The target is a calcium-binding protein from an unclassified Moorena, or possibly one domain of it.

Target sequence: MGNDTLFGGDGNDTLFGANPLAITPGLNEIDSLIGGSGGDLFVLGDANQAYYDDLGESDFAIITDLNLFEDRIQLHGNSAGYELQEETVILDSGDVVQGLGIYTIQESSGSNDLIGLIENSPIGLDLNDSVFEFV

Starting minibinder: GVIVYEDGIPIAEISYYYSDGNYTRAIIKPLDGNYSPAFKDKEIAKTVFELLKSSKNVDEFMEKLKKFLESRGFKNIEVVEV

Folding the sequences together gives this model.
Amino acid sequence: MGNDTLFGGDGNDTLFGANPLAITPGLNEIDSLIGGSGGDLFVLGDANQAYYDDLGESDFAIITDLNLFEDRIQLHGNSAGYELQEETVILDSGDVVQGLGIYTIQESSGSNDLIGLIENSPIGLDLNDSVFEFV
Amino acid sequence: GVIVYEDGIPIAEISYYYSDGNYTRAIIKPLDGNYSPAFKDKEIAKTVFELLKSSKNVDEFMEKLKKFLESRGFKNIEVVEV
Repeated sequence: MGNDTLFGGDGNDTLFGANPLAITPGLNEIDSLIGGSGGDLFVLGDANQAYYDDLGESDFAIITDLNLFEDRIQLHGNSAGYELQEETVILDSGDVVQGLGIYTIQESSGSNDLIGLIENSPIGLDLNDSVFEFV
Repeated sequence: GVIVYEDGIPIAEISYYYSDGNYTRAIIKPLDGNYSPAFKDKEIAKTVFELLKSSKNVDEFMEKLKKFLESRGFKNIEVVEV
């Protein structure tokens, strides 16, 4: 339903970026996912589909506290379907979020879809990093 | 969106989303990371978004953006709608 902030807290949490039971998970949503401590799994897609994979750059999840050594990001498919792009996002609230955007490659549309933004991502992070889990 | 050129070199792409009569967000992507660190500056990003929201159309935004960047020391700015 609208833009949400989700907190995992302590322990190893699984945070869903969108409702996986929806017909188009993440449609028209910008959600903030905060894992907290522990090894957390940020779910931006499942075996059936990527979340937020509609409306171009209009919907995506923001991961604010990714720990490359403990956390993981779940994505649909394989790394060939994605690209990473450094970017700055200015939200309607006036908030500015800077990080690494995760895009699904849209060969038929000519425009890639933004599904996630890793705030303050480490320099040089790429899709071969073990933080990314493809399903 | 638009692509910003300085002296013929593409330095940034600016995408924007329009819903219900308003611009609801913008995304600035540096295209030459060593050439245009200014597009990673949060205050410049806010100014770009304010220029977008204050413009009646894309042509006006493009003109304002060119002038703004040139006022900040950029040379020979061209802005192209894509």

All structures and binding changes here come from computer prediction, not from lab measurement.

## Variant 1: two strand positions

Q: Is the interaction with the target likely to be reinforced by the binder mutations I28Y+P30D?

A: No, it is likely to be badly undermined. In the template, our best design so far, I28 sits in the binder's third strand, hydrogen-bonds backbone to backbone with target T88 and packs against target I90. Binder P30 only grazes target Q85, E86 and E87. The variant has no reliable predicted pose. Tyrosine may be too bulky, or aspartate may repel the glutamates.

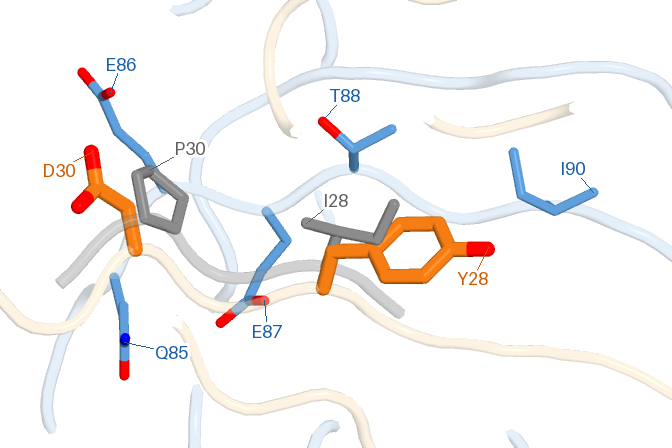
I28Y+P30D near target Q85, E86, E87, T88 and I90, with old side chains in gray, new ones in orange and target residues in blue. Throughout, dashed lines are the polar contacts of just the one model drawn; the text goes by what most predictions agree on, which may be fewer bonds.

## Variant 2: a serine and a lysine

Q: Does S15N+K42W help or hurt predicted binding?

A: It hurts. In the binder's second strand, N15 keeps the serine's hydrogen bond to target E57. In its first helix, W42 rests on target V96, as the lysine does. These contacts don't explain the drop, though giving up a positive charge could be costly against such an acidic target.

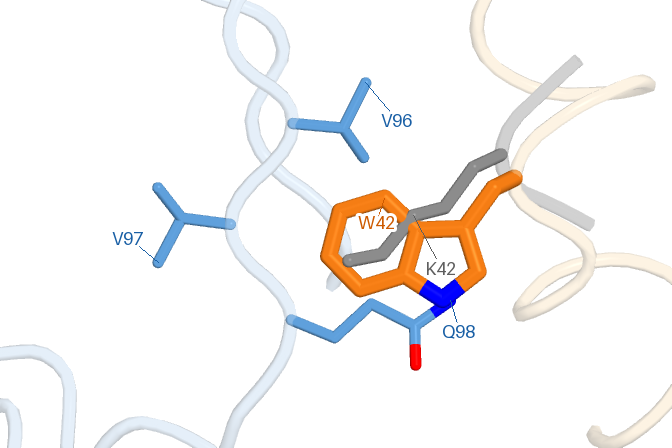
K42W with target V96, V97 and Q98.

## Variant 3: a loop and its neighboring strand

Q: Quick one: is Y17D+R25H predicted to make the binder bind better?

A: Yes, predicted binding goes up. Loop residue Y17 simply leans on target S58, while D17 also hydrogen-bonds to it. On the third strand, H25 retains the arginine's packing against target I30 and S58 and adds target F60 and L91. Its hydrogen bond to the target backbone moves from S58 to E57.

The compact ring may suit this partly hydrophobic patch better than a long charged chain, though either mutation could drive the gain. Both join the template.

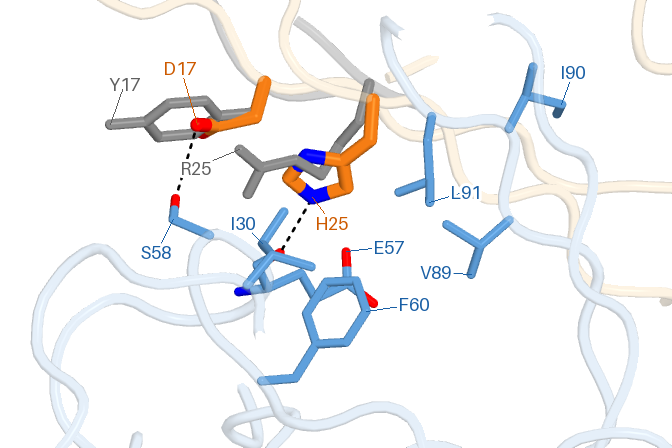
R25H+Y17D with target I30, E57, S58, F60, V89, I90 and L91.

## Variant 4: an alanine and a phenylalanine

Q: Would you say A26D+F49Y is a gain or a loss for predicted binding?

A: Seemingly a heavy loss. Binder A26 pairs its backbone with target I90, and F49, on the helix, covers target I90, L91 and D92. The variant cannot be placed with confidence. Both mutations bring polar groups toward a greasy spot, and burying an aspartate there could be especially expensive.

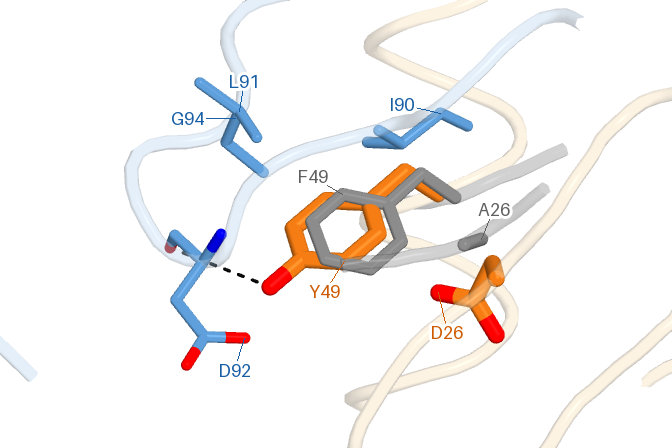
F49Y+A26D with target I90, L91, D92 and G94.

## Variant 5: two aromatic rings

Q: Will I14F+I28Y let the binder engage the target more strongly in the model?

A: No, predicted binding is much weaker. I14, in the binder's second strand, has no consistent target contact, and F14 only brushes target I90. Y28 preserves the backbone pairing with target T88 and the packing on I90, and now packs against T88 too. The contacts don't account for the loss, but both variants containing I28Y fare very poorly, which casts suspicion on the ring.

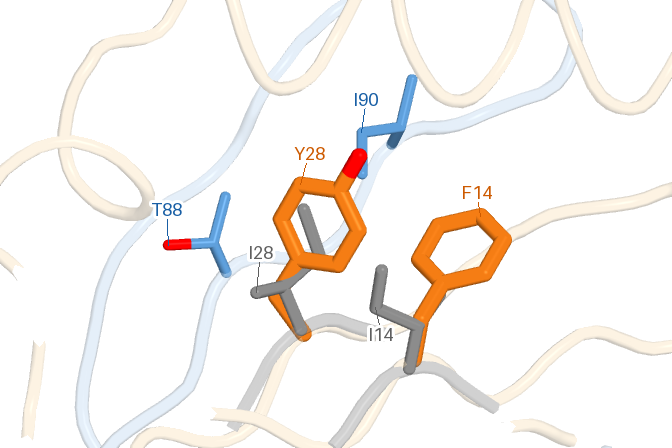
I28Y+I14F with target T88 and I90.

## Variant 6: a charge swap and a hydroxyl

Q: Is K29E+A45S likely to reinforce the interaction?

A: No, it likely undermines it severely. K29, on the binder's third strand, forms a salt bridge with target E57, hydrogen-bonds to target Y103 and packs against target Q85. E29 loses both polar links and puts a negative charge close to target E57 and E87. On the helix, S45 touches target I90 just as alanine does. Nearby, binder P30 gains packing on target E86, and binder D17 stops packing on target S58. Charge repulsion is the most plausible culprit, although A45S may contribute.

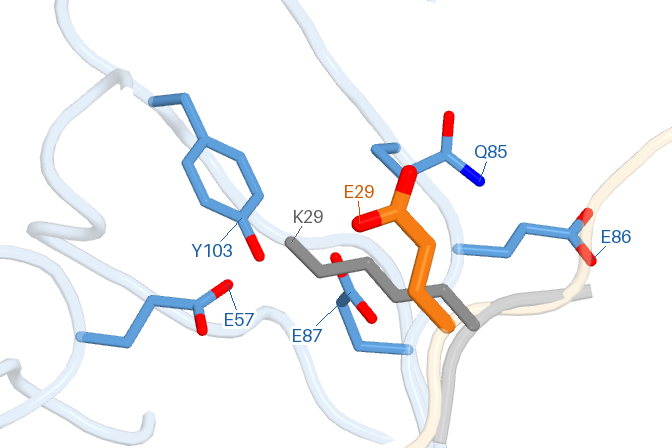
K29E with target E57, Q85, E86, E87 and Y103.

## Variant 7: adjacent strand residues

Q: Does H25Y+A26W help or hurt in the prediction?

A: It hurts a great deal. Template H25 nestles among target I30, S58, F60 and L91, while A26 pairs with the backbone of target I90. With larger rings at both positions, no trustworthy pose emerges. Crowding may keep the binder and target strands from lining up.

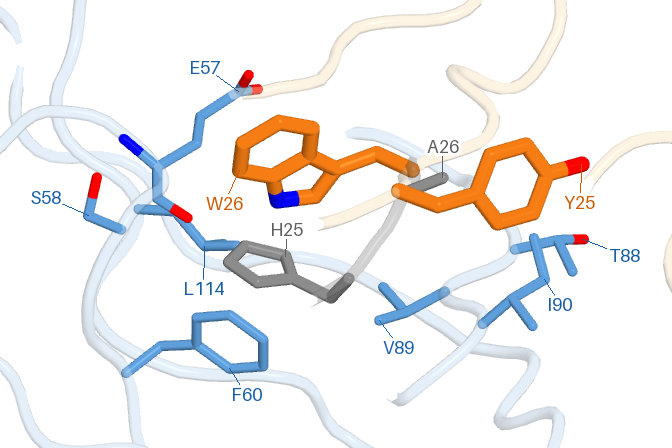
H25Y+A26W, laid onto the template's pose, with target E57, S58, F60, T88, V89, I90 and L114.

## Variant 8: a loop ring and a helix methyl

Q: Briefly, should we expect Y23H+A45G to improve binding?

A: No, it is predicted to bind worse. Binder loop position 23 only skims target D92, whether it holds tyrosine or histidine. The clearer change is at binder position 45, where alanine's methyl group packs against target I90 and glycine hardly reaches it. Losing that small hydrophobic contact may matter, and glycine also tends to loosen helices.

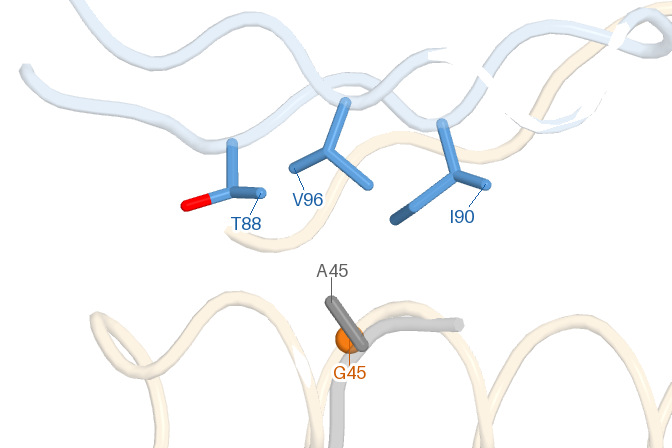
A45G with target T88, I90 and V96.

## Variant 9: a leucine and an arginine

Q: In your view, is I27L+A45R a predicted gain or loss?

A: Apparently a large loss. I27, midway along the binder's third strand, lies against target E57, E87 and V89, and binder A45 meets target I90. The variant's placement is too uncertain to read contacts from. Arginine may not fit where a methyl group sits, and leucine lacks the branching near the backbone that makes isoleucine so comfortable in strands.

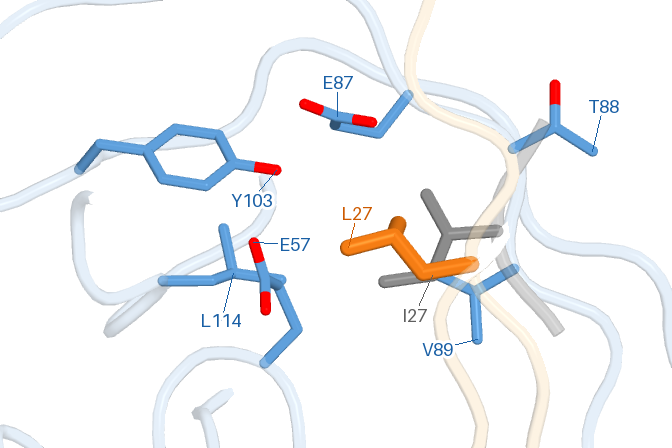
I27L with target E57, E87, T88, V89, Y103 and L114.

## Variant 10: two lysines

Q: Will K29Y+K40S give stronger predicted engagement?

A: No, far weaker. Binder Y29 hydrogen-bonds to target E57 and Y103 and packs against them, along with target Q85 and E87, but it cannot make the lysine's salt bridge to E57. In a binder loop, S40 keeps the backbone hydrogen bond to target Q98 but gives up the salt bridge to target E86. On this acidic surface, extra packing seems a poor trade for the lost charge pairs.

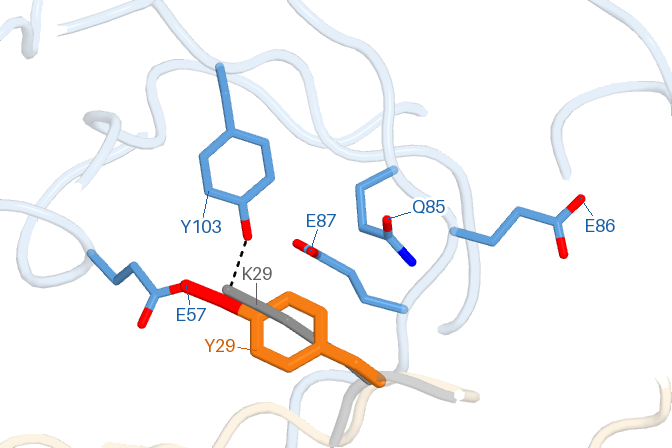
K29Y with target E57, Q85, E86, E87 and Y103.

## Variant 11: a histidine and a proline

Q: Is the interaction likely to be strengthened by H25F+P30D?

A: No, it is likely to be greatly weakened, and there is no dependable pose. Phenylalanine is hydrophobic enough for the patch around target F60, but its side chain cannot replace the hydrogen bond from binder H25 to the backbone of target E57. Binder D30 again brings an acid toward target E86, which proline only grazes. Both ideas fit the earlier H25Y and P30D variants, but neither mutation is tested alone.

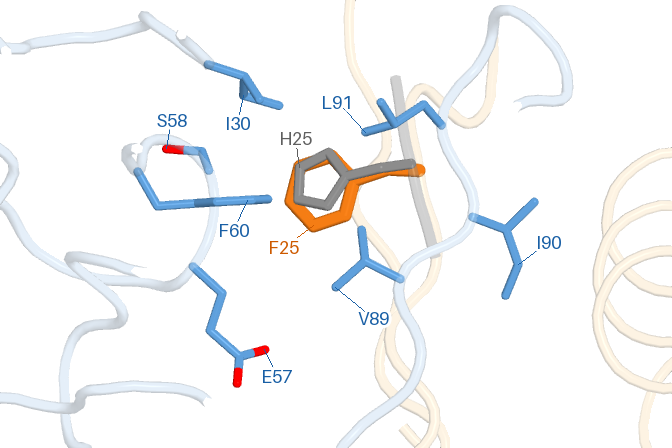
H25F with target I30, E57, S58, F60, V89, I90 and L91.

## Variant 12: positions 26 and 30

Q: Does A26L+P30N help or hurt modelled binding?

A: It helps. Binder L26 keeps alanine's backbone pairing with target I90. Where proline makes only glancing contact, N30 hydrogen-bonds through its backbone to target Q85, pairs backbone to backbone with target E86, and also packs against and hydrogen-bonds to that glutamate. Elsewhere, binder F39 gains a backbone hydrogen bond to target Q98, while binder F49 slips off target D92.

Proline has no backbone NH to donate, so replacing it plausibly extends the strand pairing. Aspartate also has that NH, but asparagine supplies it without a negative charge. Both mutations carry forward.

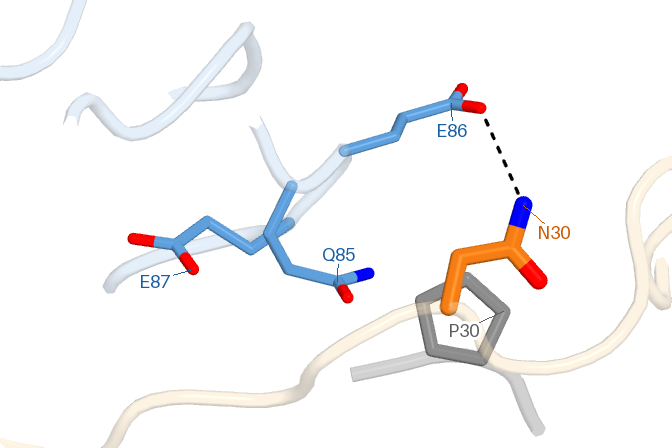
P30N with target Q85, E86 and E87.

## Variant 13: positions 17 and 26

Q: Quick question: is D17P+L26M expected to bind better?

A: Yes, expected binding rises. Binder P17 gives up the aspartate's hydrogen bond to target S58 and rests against target E57 instead. Binder M26 maintains the backbone pairing with target I90 and adds packing on it. Binder K46 also comes to lie against target G94.

Flexible methionine may settle onto I90 more easily than leucine, while proline removes a negative charge near E57 and may stiffen the loop. The pair enters the template together.

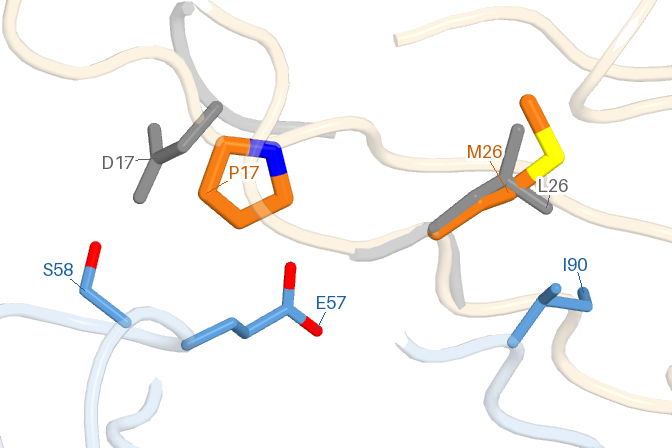
L26M+D17P with target E57, S58 and I90.

## Variant 14: one smaller, one larger

Q: Would you call I27V+F49W a gain or a loss for computed binding?

A: Seemingly a loss. Binder V27 still touches target E57, E87 and V89, and binder W49 still meets target I90. The differences lie elsewhere: binder H25 loses target L91 and binder K46 loses target G94, while binder P17 picks up target S58. A shorter side chain on the strand or a wider one on the helix may shift the fit.

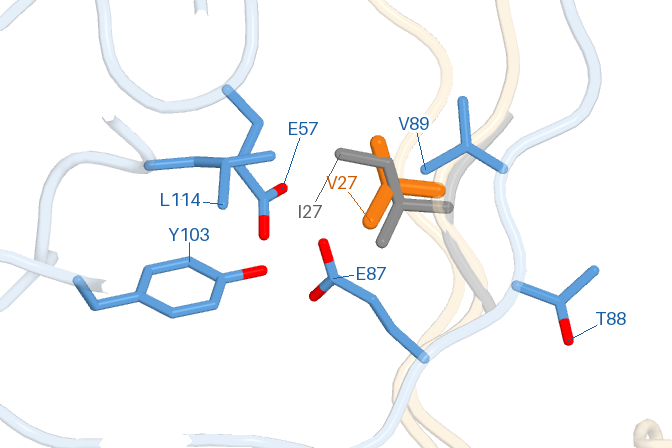
I27V with target E57, E87, T88, V89, Y103 and L114.

## Variant 15: along the helix

Q: Will K46S+F49L let the binder hold the target more tightly, according to the model?

A: No, much less tightly. Binder K46 packs against target G94, whereas the short S46 only grazes target I90, G94 and V96. Binder L49 still reaches I90, and packing on target Q98 passes from binder K42 to K40. Smaller side chains probably cover this part of the target less fully, and another positive charge is gone.

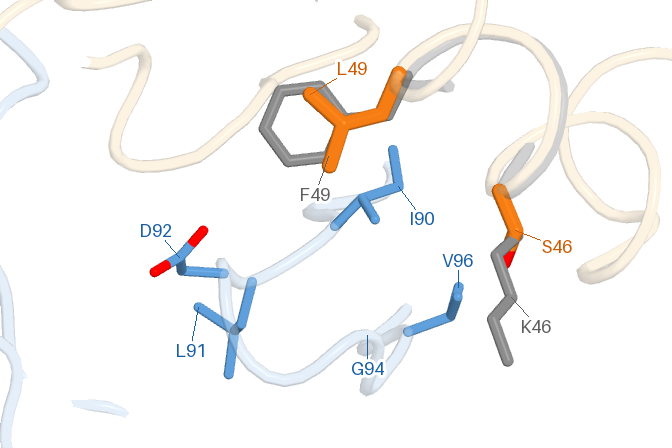
K46S+F49L with target I90, L91, D92, G94 and V96.

## Variant 16: positions 28 and 40

Q: Is I28L+K40N likely to reinforce the interaction with the target?

A: No, it likely undermines it. Binder L28 keeps the backbone pairing with target T88 and the packing on target I90, and adds packing on T88. Binder N40 retains the backbone hydrogen bond to target Q98 but loses the salt bridge to target E86. Binder N30 also loses a hydrogen bond and its packing with E86, and binder F39 its backbone bond to Q98. As with K40S, the lysine may be missed, though I28L could share the blame.

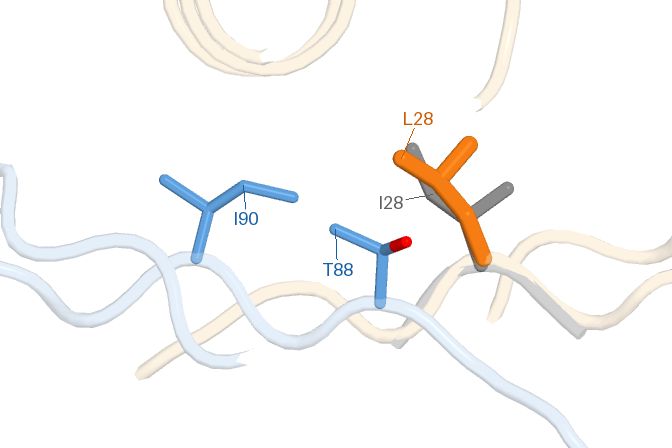
I28L with target T88 and I90.

## What this target wants

The best design comes from variant 13. It carries Y17P+R25H+A26M+P30N relative to the start and is predicted to bind far better, with a confidently modelled interface.

Final sequence: GVIVYEDGIPIAEISYPYSDGNYTHMIIKNLDGNYSPAFKDKEIAKTVFELLKSSKNVDEFMEKLKKFLESRGFKNIEVVEV

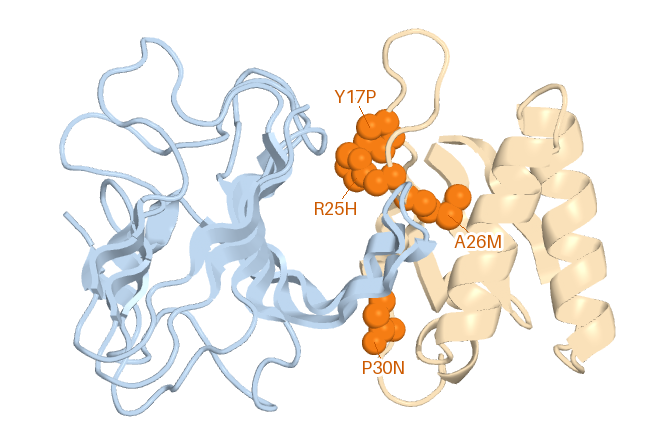
The final complex, with the target in pale blue, the binder in pale orange and side chains that differ from the start as orange spheres.

Since mutations always come in pairs, the preferences at single positions are inferences.

The predictions favor a binder strand that pairs with the target's, joining the backbones of binder T24, M26, I28 and N30 to target D92, I90, T88 and E86. Binder position 30 does best with neutral asparagine, rather than proline or aspartate.

Around target I90, they favor closely fitted hydrophobic side chains: binder M26, I28, A45 and F49. Beside these, isoleucine suits binder position 27, and histidine at 25 combines packing near target F60 with a hydrogen bond to the target backbone. Proline suits the binder loop at 17.

They also favor keeping the binder's lysines, with K29 facing target E57, K40 facing target E86, and K42 and K46 lying near target V96 and G94. The changes to avoid are acids at binder positions 26, 29 or 30, larger aromatic rings at 25, 26 or 28, and swapping out the salt-bridging lysines, even for a residue that touches more of the target.